Antibody Fv design against late endosomal/lysosomal adaptor and MAPK and MTOR activator 5

The target was late endosomal/lysosomal adaptor and MAPK and MTOR activator 5 from Capsaspora owczarzaki.

Target sequence: MEQELTQAVNKIHQDGALGVVAADRQGLCLAARGTGTSSAASFVSLLAQRAKSLSSTAESPVVVIEADHFNVLISQQSDVTTAIWKQA

Starting design, numbered sequentially along each chain: VH: EVQLVESGGGVVQPGGSLRLSCVASGFTVSDSKMNWVRQAPGKGLEWVAFVRAYGTRGYYAESVRGRFTISRDDSKNTVFLQMDSLRPEDTAIYYCAKVHVPPPGGRETLYYDHWGQGTLVTVSS VL: QSALTQPASVSGSPGQSITISCTGTTSDIGAYDYVSWYQQHPGKAPKAIIFDVSRRPSGISNRFSGSKFGNTASLTISGLQAEDEADYYCAAFDLLRGPLFGGGTKVTVL

Computed backbone of the complex, before any changes:
């Protein structure tokens, strides 16, 4: 599981993402590359948890943060939160 | 063959407005990040604005934020730059530039693979 | 006041190699491999010659090569020819400022 997650994070970053973070349910960093430093893990996990409370369905929403030159896409699946920094 | 043709440049007084157009052919403009890049006489290149692929949000250099608006009309395959509150330092050749779109599964990249010939904007009293 | 620093001019004789530097910071060239180079002949639009630090678009001669080390990118032109006389601009990406250009380098072939 953790080795497969690290490989996926590396692949996303190698494919041009500015940064990638994967965090567990407690906000512990499981893998990180690029702009997505390990210190962001707790924040993106918390954002995903808070966003879930706004959903009217059982599925977790995708959180999109739009900044001036990049977006952060945050999703949660199977107790793993993944955040990707992409060019806008 | 990808082509970009800018128009709408001219001479205008400070505080005035102009609307630039960039007509694209050889690709669907909504599939690419479309940019305006300017070059003041005798000076270097300066990024001005872009509109995202598959969306309407524009992004701006700090020097033009609040004064310029980039937009796209997909039915005409055309990108626009509305320039308001023009200043003498806005005097430049304005180029329309396309960001390269990698094939599916390709690596994300950022470079301007096609440029128009530019349209001159002169802001003087 | 360009975001990226390039020498104002570089010159060489036909057949020589020249190198143009482009210096940024840890937040742009040092952070991302979105480094590109553009050639501009007088009165013409810029033309991409290098992207992703070292890759060439289709149709660009292998006499053009790119690299980076730390916060500095480099464009090397080998086998210098008269038609290489032009202005050259580097470009990079900064998370907060977005796309950046260097101030340009005039290449003169002697």
């Amino acid at each position: 599981m953790e080795q497969e997650l690290t490989q996926a994070v590396n692949k996303i970053h190698q494919d041009g993402a500015l940064g990638v973070v994967a965090a567990d349910r407690q906000g512990l960093c499981l893998a990180a590359r690029g702009t997505g430093t390990s210190s962001a893990a707790s924040f993106v996990s918390l954002l995903a948890q808070r966003a879930k409370s706004l959903s009217s369905t059982a599925e977790s929403p995708v959180v999109v943060i739009e900044a001036d030159h990049f977006n952060v896409l945050i999703s949660q699946q199977s107790d793993v939160t993944t955040a990707i920094w992409k060019q806008a | 063959e990808v082509q970009l043709v800018e128009s709408g440049g001219g001479v205008v007084q400070p505080g005035g407005s102009l609307r630039l157009s960039c007509v694209a052919s050889g690709f669907t403009v909504s599939d690419s990040k479309m940019n305006w890049v300017r070059q003041a006489p005798g000076k270097g290149l300066e990024w001005v604005a872009f509109v995202r692929a598959y969306g309407t949000r524009g992004y701006y250099a700090e020097s033009v934020r609040g004064r310029f608006t980039i937009s796209r009309d997909d039915s005409k395959n055309t990108v626009f730059l509305q320039m308001d509150s023009l200043r003498p330092e806005d005097t430049a050749i304005y180029y329309c530039a396309k960001v390269h779109v990698p094939p599916p599964g390709g690596r994300e990249t950022l470079y301007y693979d096609h440029w128009g010939q530019g349209t001159l904007v002169t802001v003087s009293s | 006041q360009s975001a990226l620093t390039q020498p104002a001019s570089v010159s060489g004789s036909p057949g020589q190699s020249i190198t143009i530097s482009c210096t940024g910071t840890t937040s742009d060239i040092g952070a991302y491999d979105y480094v590109s180079w553009y050639q501009q002949h007088p009165g013409k639009a810029p033309k991409a010659i290098i992207f992703d630090v070292s890759r060439r678009p289709s149709g660009i001669s292998n006499r053009f090569s790119g690299s980076k080390f730390g916060n500095t990118a480099s464009l090397t032109i080998s086998g210098l020819q008269a038609e290489d006389e032009a202005d050259y601009y580097c470009a990079a990406f900064d998370l907060l400022r977005g796309p950046l250009f260097g101030g340009g380098t005039k290449v003169t072939v002697l």

All structures and binding effects here were computed rather than measured, and they may be mistaken.

The first trial put serine in place of heavy-chain Thr109, a CDR-H3 residue that only grazed the target's Gln87. Predicted binding was essentially unchanged, and the starting design remained the reference. Serine made the same faint contact, so threonine's methyl group probably contributed little.

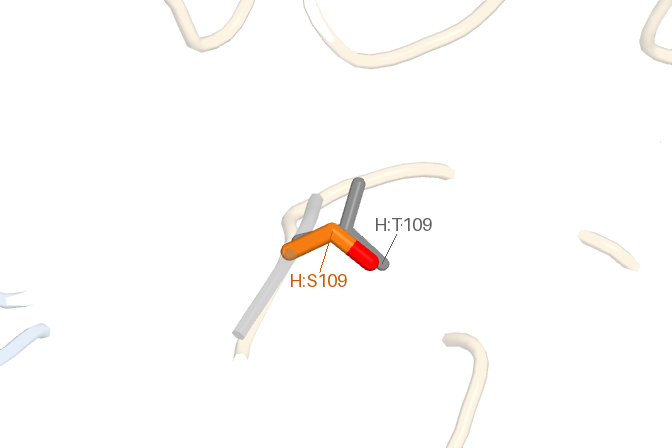
Serine in place of heavy-chain Thr109, with no target residue near enough to draw; close-ups show old side chains in gray, new ones in orange and target residues in blue. Here and below, any dashes link polar atoms that lie close in one sampled model; a bond that most other predictions lack is treated as absent in the text.

The second trial put leucine in place of light-chain Gly98, which lay in CDR-L3 just brushing the target's His69. The variant was far less likely to bind, by the model, and was dropped. It could not be placed reliably on the target. The loop may have needed glycine's backbone freedom, or lacked room for a side chain.

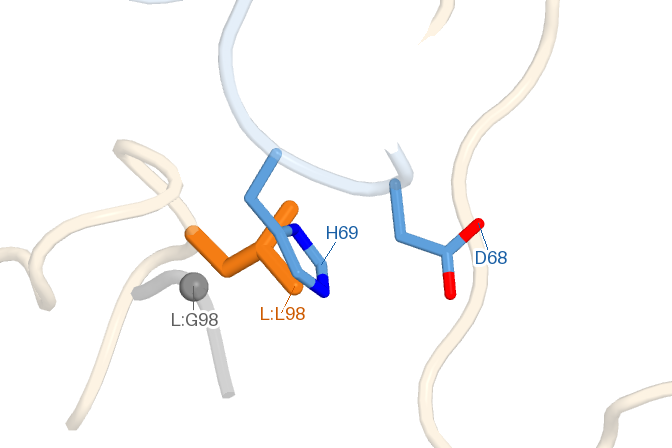
Leucine in place of light-chain Gly98, shown on the reference's pose near target Asp68 and His69.

Next came serine in place of heavy-chain Arg52, a CDR-H2 residue in marginal contact with the target's Glu66 and Asn71. The model rated it about as likely to bind, and the reference stood. Serine had no lasting contact with the target, but heavy-chain Arg57 and the backbone of light-chain Leu96 gained hydrogen bonds to the target's Ala67 backbone and His69, respectively. These may have offset a small loss.

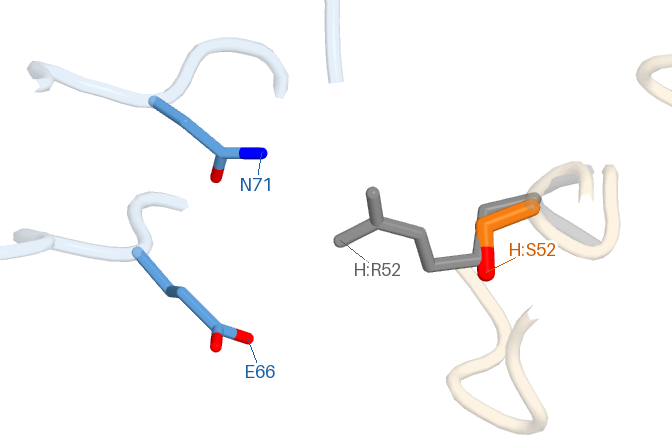
Serine in place of heavy-chain Arg52, with target Glu66 and Asn71.

The fourth trial put leucine in place of heavy-chain Glu108 in CDR-H3. The glutamate rested against the target's Gly16 and formed a main-chain hydrogen bond with the backbone of Asp15. This design was predicted to bind better and became the reference. Leucine kept both contacts and also lay against Lys86. It plausibly suited the nonpolar stem of that lysine, while removing a negative charge near Asp15. Elsewhere, heavy-chain Arg52 settled against the target's Glu66 and hydrogen-bonded to Asn71 and the Ala67 backbone. Heavy-chain Arg57 lost its salt bridge to Glu66, and Tyr59 and Leu110 of that chain drew away from the target's Ala88 and Gln87.

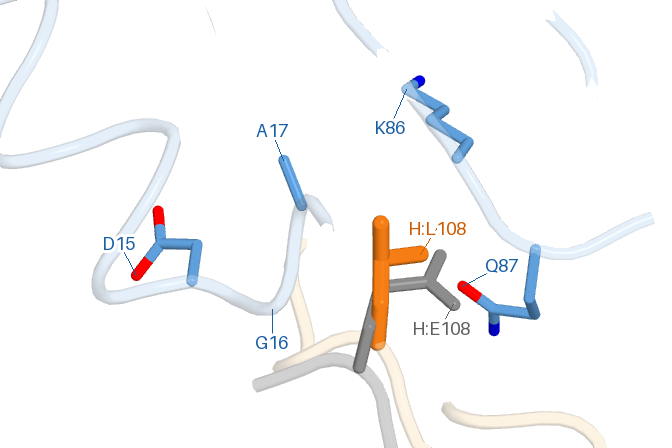
Leucine in place of heavy-chain Glu108, with target Asp15, Gly16, Ala17, Lys86 and Gln87.

Tyrosine was then tried in place of heavy-chain Arg107, which leaned on the target's Asp15 and Gly16 and hydrogen-bonded to the Gln14 backbone. The variant was predicted to bind worse and was set aside. The ring touched a wider patch, comprising Ile12, Asp15, Gly16, Ala17, Ile84 and Lys86. However, Tyr107 took over the backbone bond to Asp15 from heavy-chain Leu108, which shifted toward the target's Gln87, and heavy-chain Arg52 loosened its hold. The altered loop placement, or the loss of positive charge beside Asp15, may have outweighed the added surface.

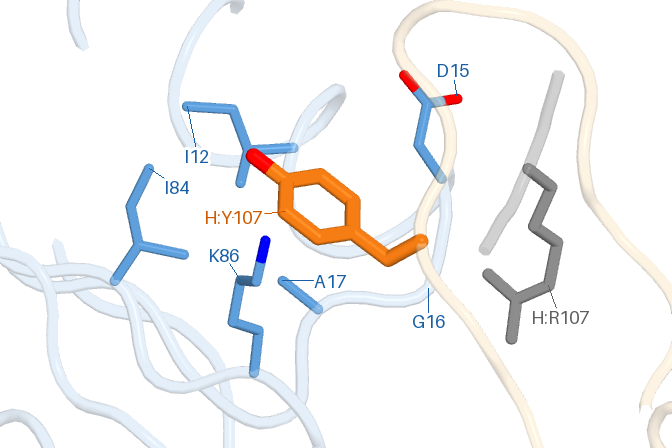
Tyrosine in place of heavy-chain Arg107, with the old binder overlaid on the new pose near target Ile12, Asp15, Gly16, Ala17, Ile84 and Lys86.

The sixth trial put arginine in place of light-chain Phe93, whose ring in CDR-L3 sat against the target's Leu18, His69 and Gln87. Binding became much less likely, by the model, and the mutation was discarded. No dependable binding position emerged. A flexible, charged side chain was probably a poor substitute for a flat, nonpolar ring beside Leu18.

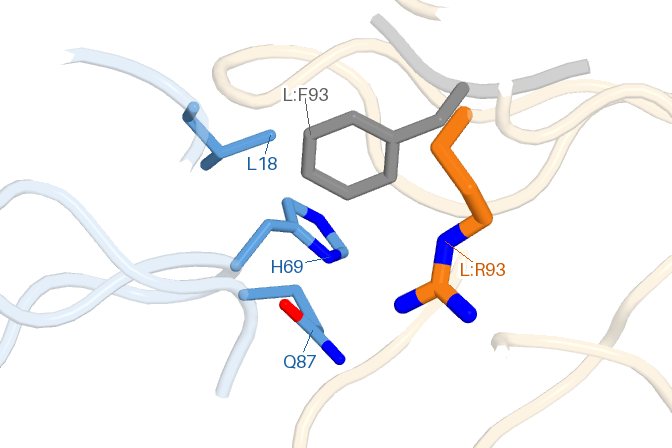
Arginine in place of light-chain Phe93, shown on the reference's pose with target Leu18, His69 and Gln87.

In CDR-H1, valine went in place of heavy-chain Lys33, which hydrogen-bonded to the backbone of Ala88, the last residue of the target chain. This variant was predicted to bind far worse and was not kept. The model could not settle on a complex. Valine is short and has no side-chain donor, so it presumably could not supply that polar link.

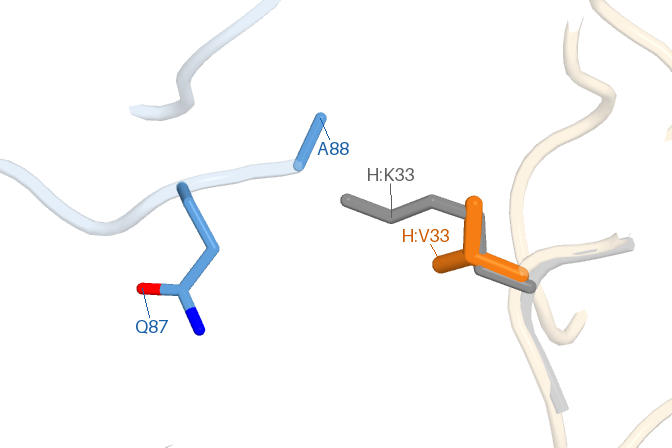
Valine in place of heavy-chain Lys33, shown on the reference's pose with target Gln87 and Ala88.

The eighth trial put valine in place of light-chain Phe93, the ring contacting the target's Leu18, His69 and Gln87. Predicted binding was much worse, so phenylalanine stayed. The placement on the target was again uncertain. Together with the arginine result, this suggested that neither length nor nonpolar character sufficed, and that the ring's size and shape mattered.

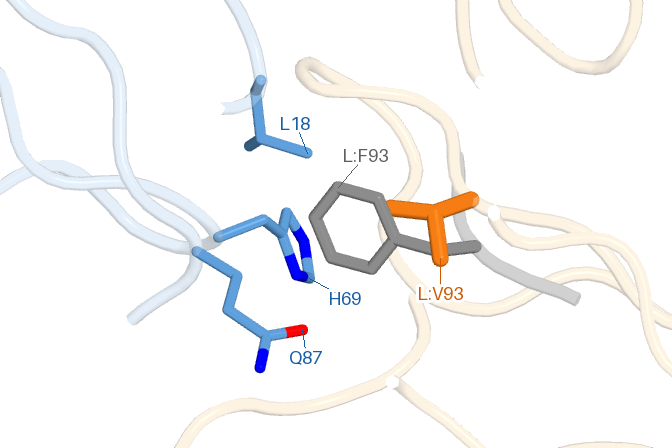
Valine in place of light-chain Phe93, with target Leu18, His69 and Gln87.

Tryptophan followed in place of light-chain Ala31, a CDR-L1 residue with no consistent contact with the target. By the model, this design was far less likely to bind, and the reference was retained. It gave no trustworthy complex, and the contacts did not explain why. The bulky ring may have crowded the interface or disturbed its own loop.

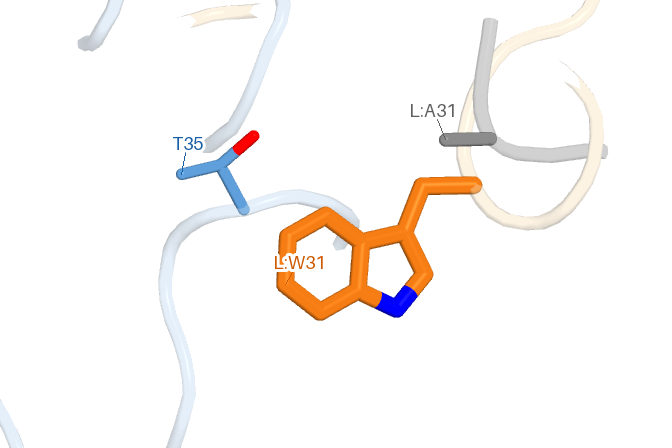
Tryptophan in place of light-chain Ala31, with target Thr35.

The tenth trial put glycine in place of heavy-chain Leu108, which covered the target's Gly16 and Lys86 and bonded backbone to backbone with Asp15. The variant was predicted to bind much worse, and leucine was kept. The backbone bond survived, but the packing vanished. Heavy-chain Arg52 also let go of the target's Glu66, Ala67 and Asn71, while heavy-chain Arg57 and Tyr59 regained their earlier contacts. The position apparently needed a side chain to cover the surface and perhaps steady the loop, which leucine did better than glutamate.

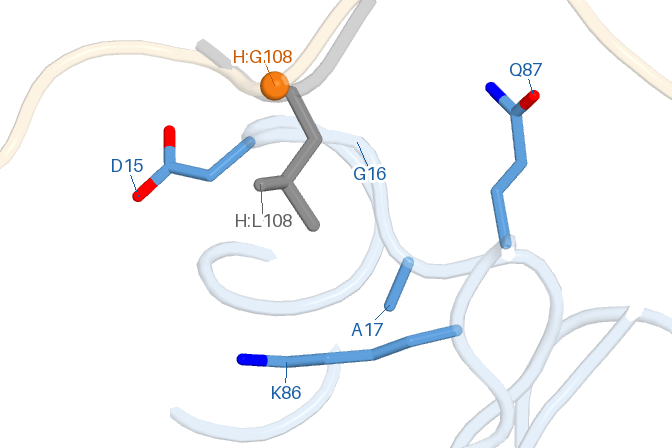
Glycine in place of heavy-chain Leu108, with target Asp15, Gly16, Ala17, Lys86 and Gln87.

In CDR-H2, valine was tried in place of heavy-chain Tyr59, which lay against the target's Asp68. The resulting design was more likely to bind, by the model, and became the reference, carrying Leu108 with it. Valine still touched Asp68. Heavy-chain Lys33 now rested on the target's Ala88, and heavy-chain Arg57 gained a hydrogen bond to the Ala67 backbone. The smaller side chain may have let its neighbors sit closer.

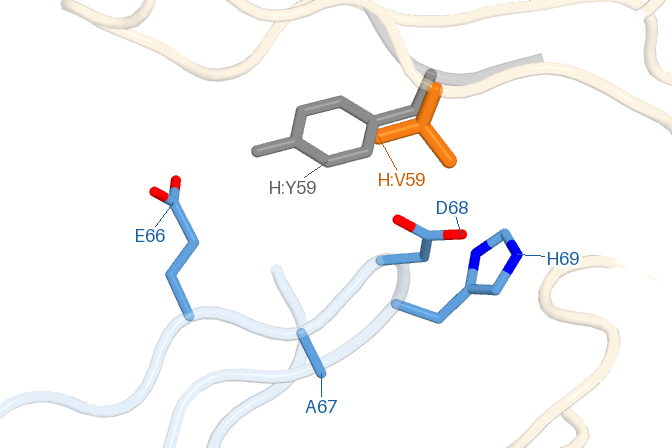
Valine in place of heavy-chain Tyr59, with target Glu66, Ala67, Asp68 and His69.

The twelfth trial put aspartate in place of light-chain Tyr32, a CDR-L1 residue that lay on the target's Leu18 and hydrogen-bonded to Thr35. The model predicted worse binding, and the mutation was dropped. Aspartate still reached Leu18 but lost the hydrogen bond. A small, charged group probably made a poorer cover for leucine than an aromatic ring did.

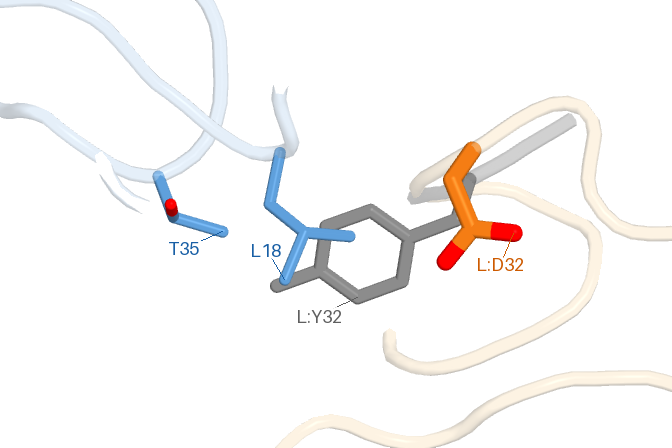
Aspartate in place of light-chain Tyr32, with target Leu18 and Thr35.

Lysine was next put in place of heavy-chain Arg107, the residue touching the target's Asp15 and Gly16 and bonded to the Gln14 backbone. Predicted binding stayed about level, leaving the reference as it was. Lysine kept the packing without the hydrogen bond, so that bond seemed dispensable. Set beside the tyrosine result, this pointed to a preference for a long, positive side chain near Asp15.

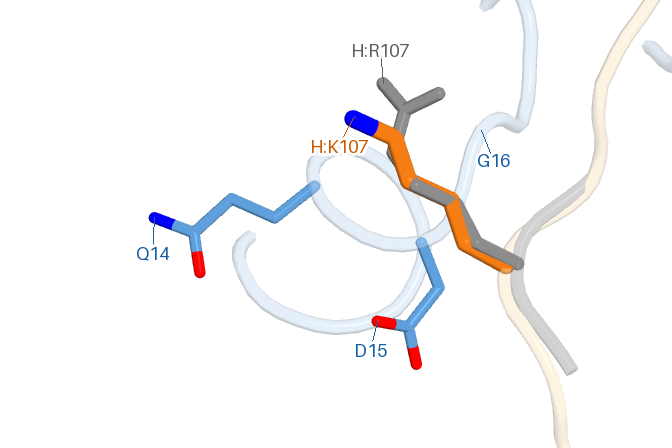
Lysine in place of heavy-chain Arg107, with target Gln14, Asp15 and Gly16.

The fourteenth trial put valine in place of light-chain Arg97 in CDR-L3, which in the reference only skimmed the target's His69. The variant was about equally likely to bind, by the model, and was not adopted. Valine hydrogen-bonded to His69 through its backbone, which needs no particular side chain. Light-chain Tyr32 lost its bond to the target's Thr35 without a net penalty, hinting that its ring mattered more than its hydroxyl.

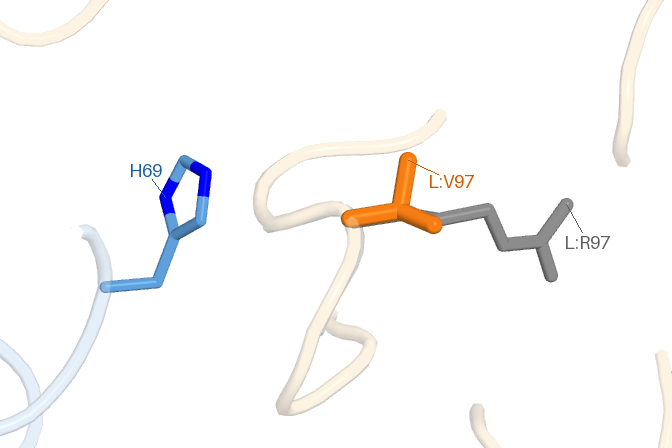
Valine in place of light-chain Arg97, with target His69.

Methionine then went in place of light-chain Leu95, a CDR-L3 residue resting on the target's Phe70. It was predicted to bind about as well, so leucine remained. Methionine touched Leu18 as well as Phe70, suggesting that either nonpolar side chain served this patch adequately.

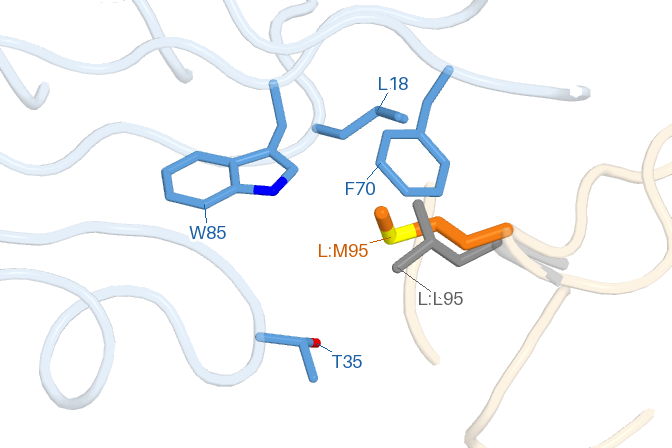
Methionine in place of light-chain Leu95, with target Leu18, Thr35, Phe70 and Trp85.

The best design overall carried leucine in place of heavy-chain Glu108 and valine in place of heavy-chain Tyr59. It was predicted to bind far better than the starting design, with a confidently modelled interface.

Final design: VH: EVQLVESGGGVVQPGGSLRLSCVASGFTVSDSKMNWVRQAPGKGLEWVAFVRAYGTRGVYAESVRGRFTISRDDSKNTVFLQMDSLRPEDTAIYYCAKVHVPPPGGRLTLYYDHWGQGTLVTVSS VL: QSALTQPASVSGSPGQSITISCTGTTSDIGAYDYVSWYQQHPGKAPKAIIFDVSRRPSGISNRFSGSKFGNTASLTISGLQAEDEADYYCAAFDLLRGPLFGGGTKVTVL

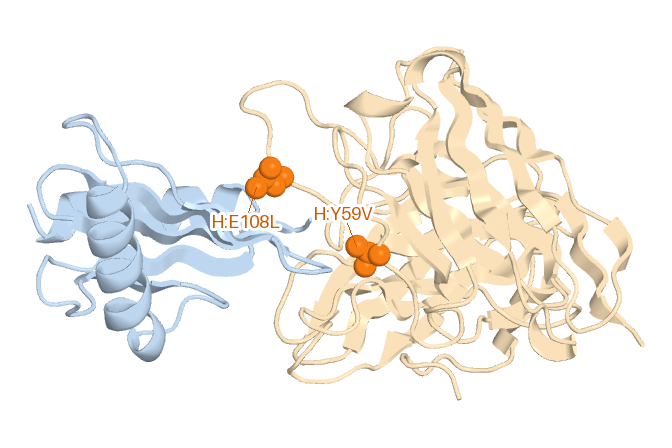
The whole final complex, with the target pale blue, the binder pale orange and the side chains that differ from the start as orange spheres.

The predictions favored aromatic rings at light-chain 93 and 32 against the target's Leu18, with leucine or methionine at light-chain 95 against Phe70. On the heavy chain, they favored lysine at 33 for the target's Gln87 and Ala88, arginine or lysine at 107 beside Asp15, leucine at 108 over Gly16 and Lys86, and a compact valine at 59 against Asp68. In the final model, heavy-chain Arg52 and Arg57 formed salt bridges with the target's Glu66 and Asp68, although Arg52 had been replaceable in the starting design and Arg57 was never varied.

The predictions disfavored bulk at light-chain 31 and 98, charged or smaller replacements for the two rings, valine at heavy-chain 33, tyrosine at heavy-chain 107 and glycine at heavy-chain 108. Touching more of the target did not by itself improve predicted binding.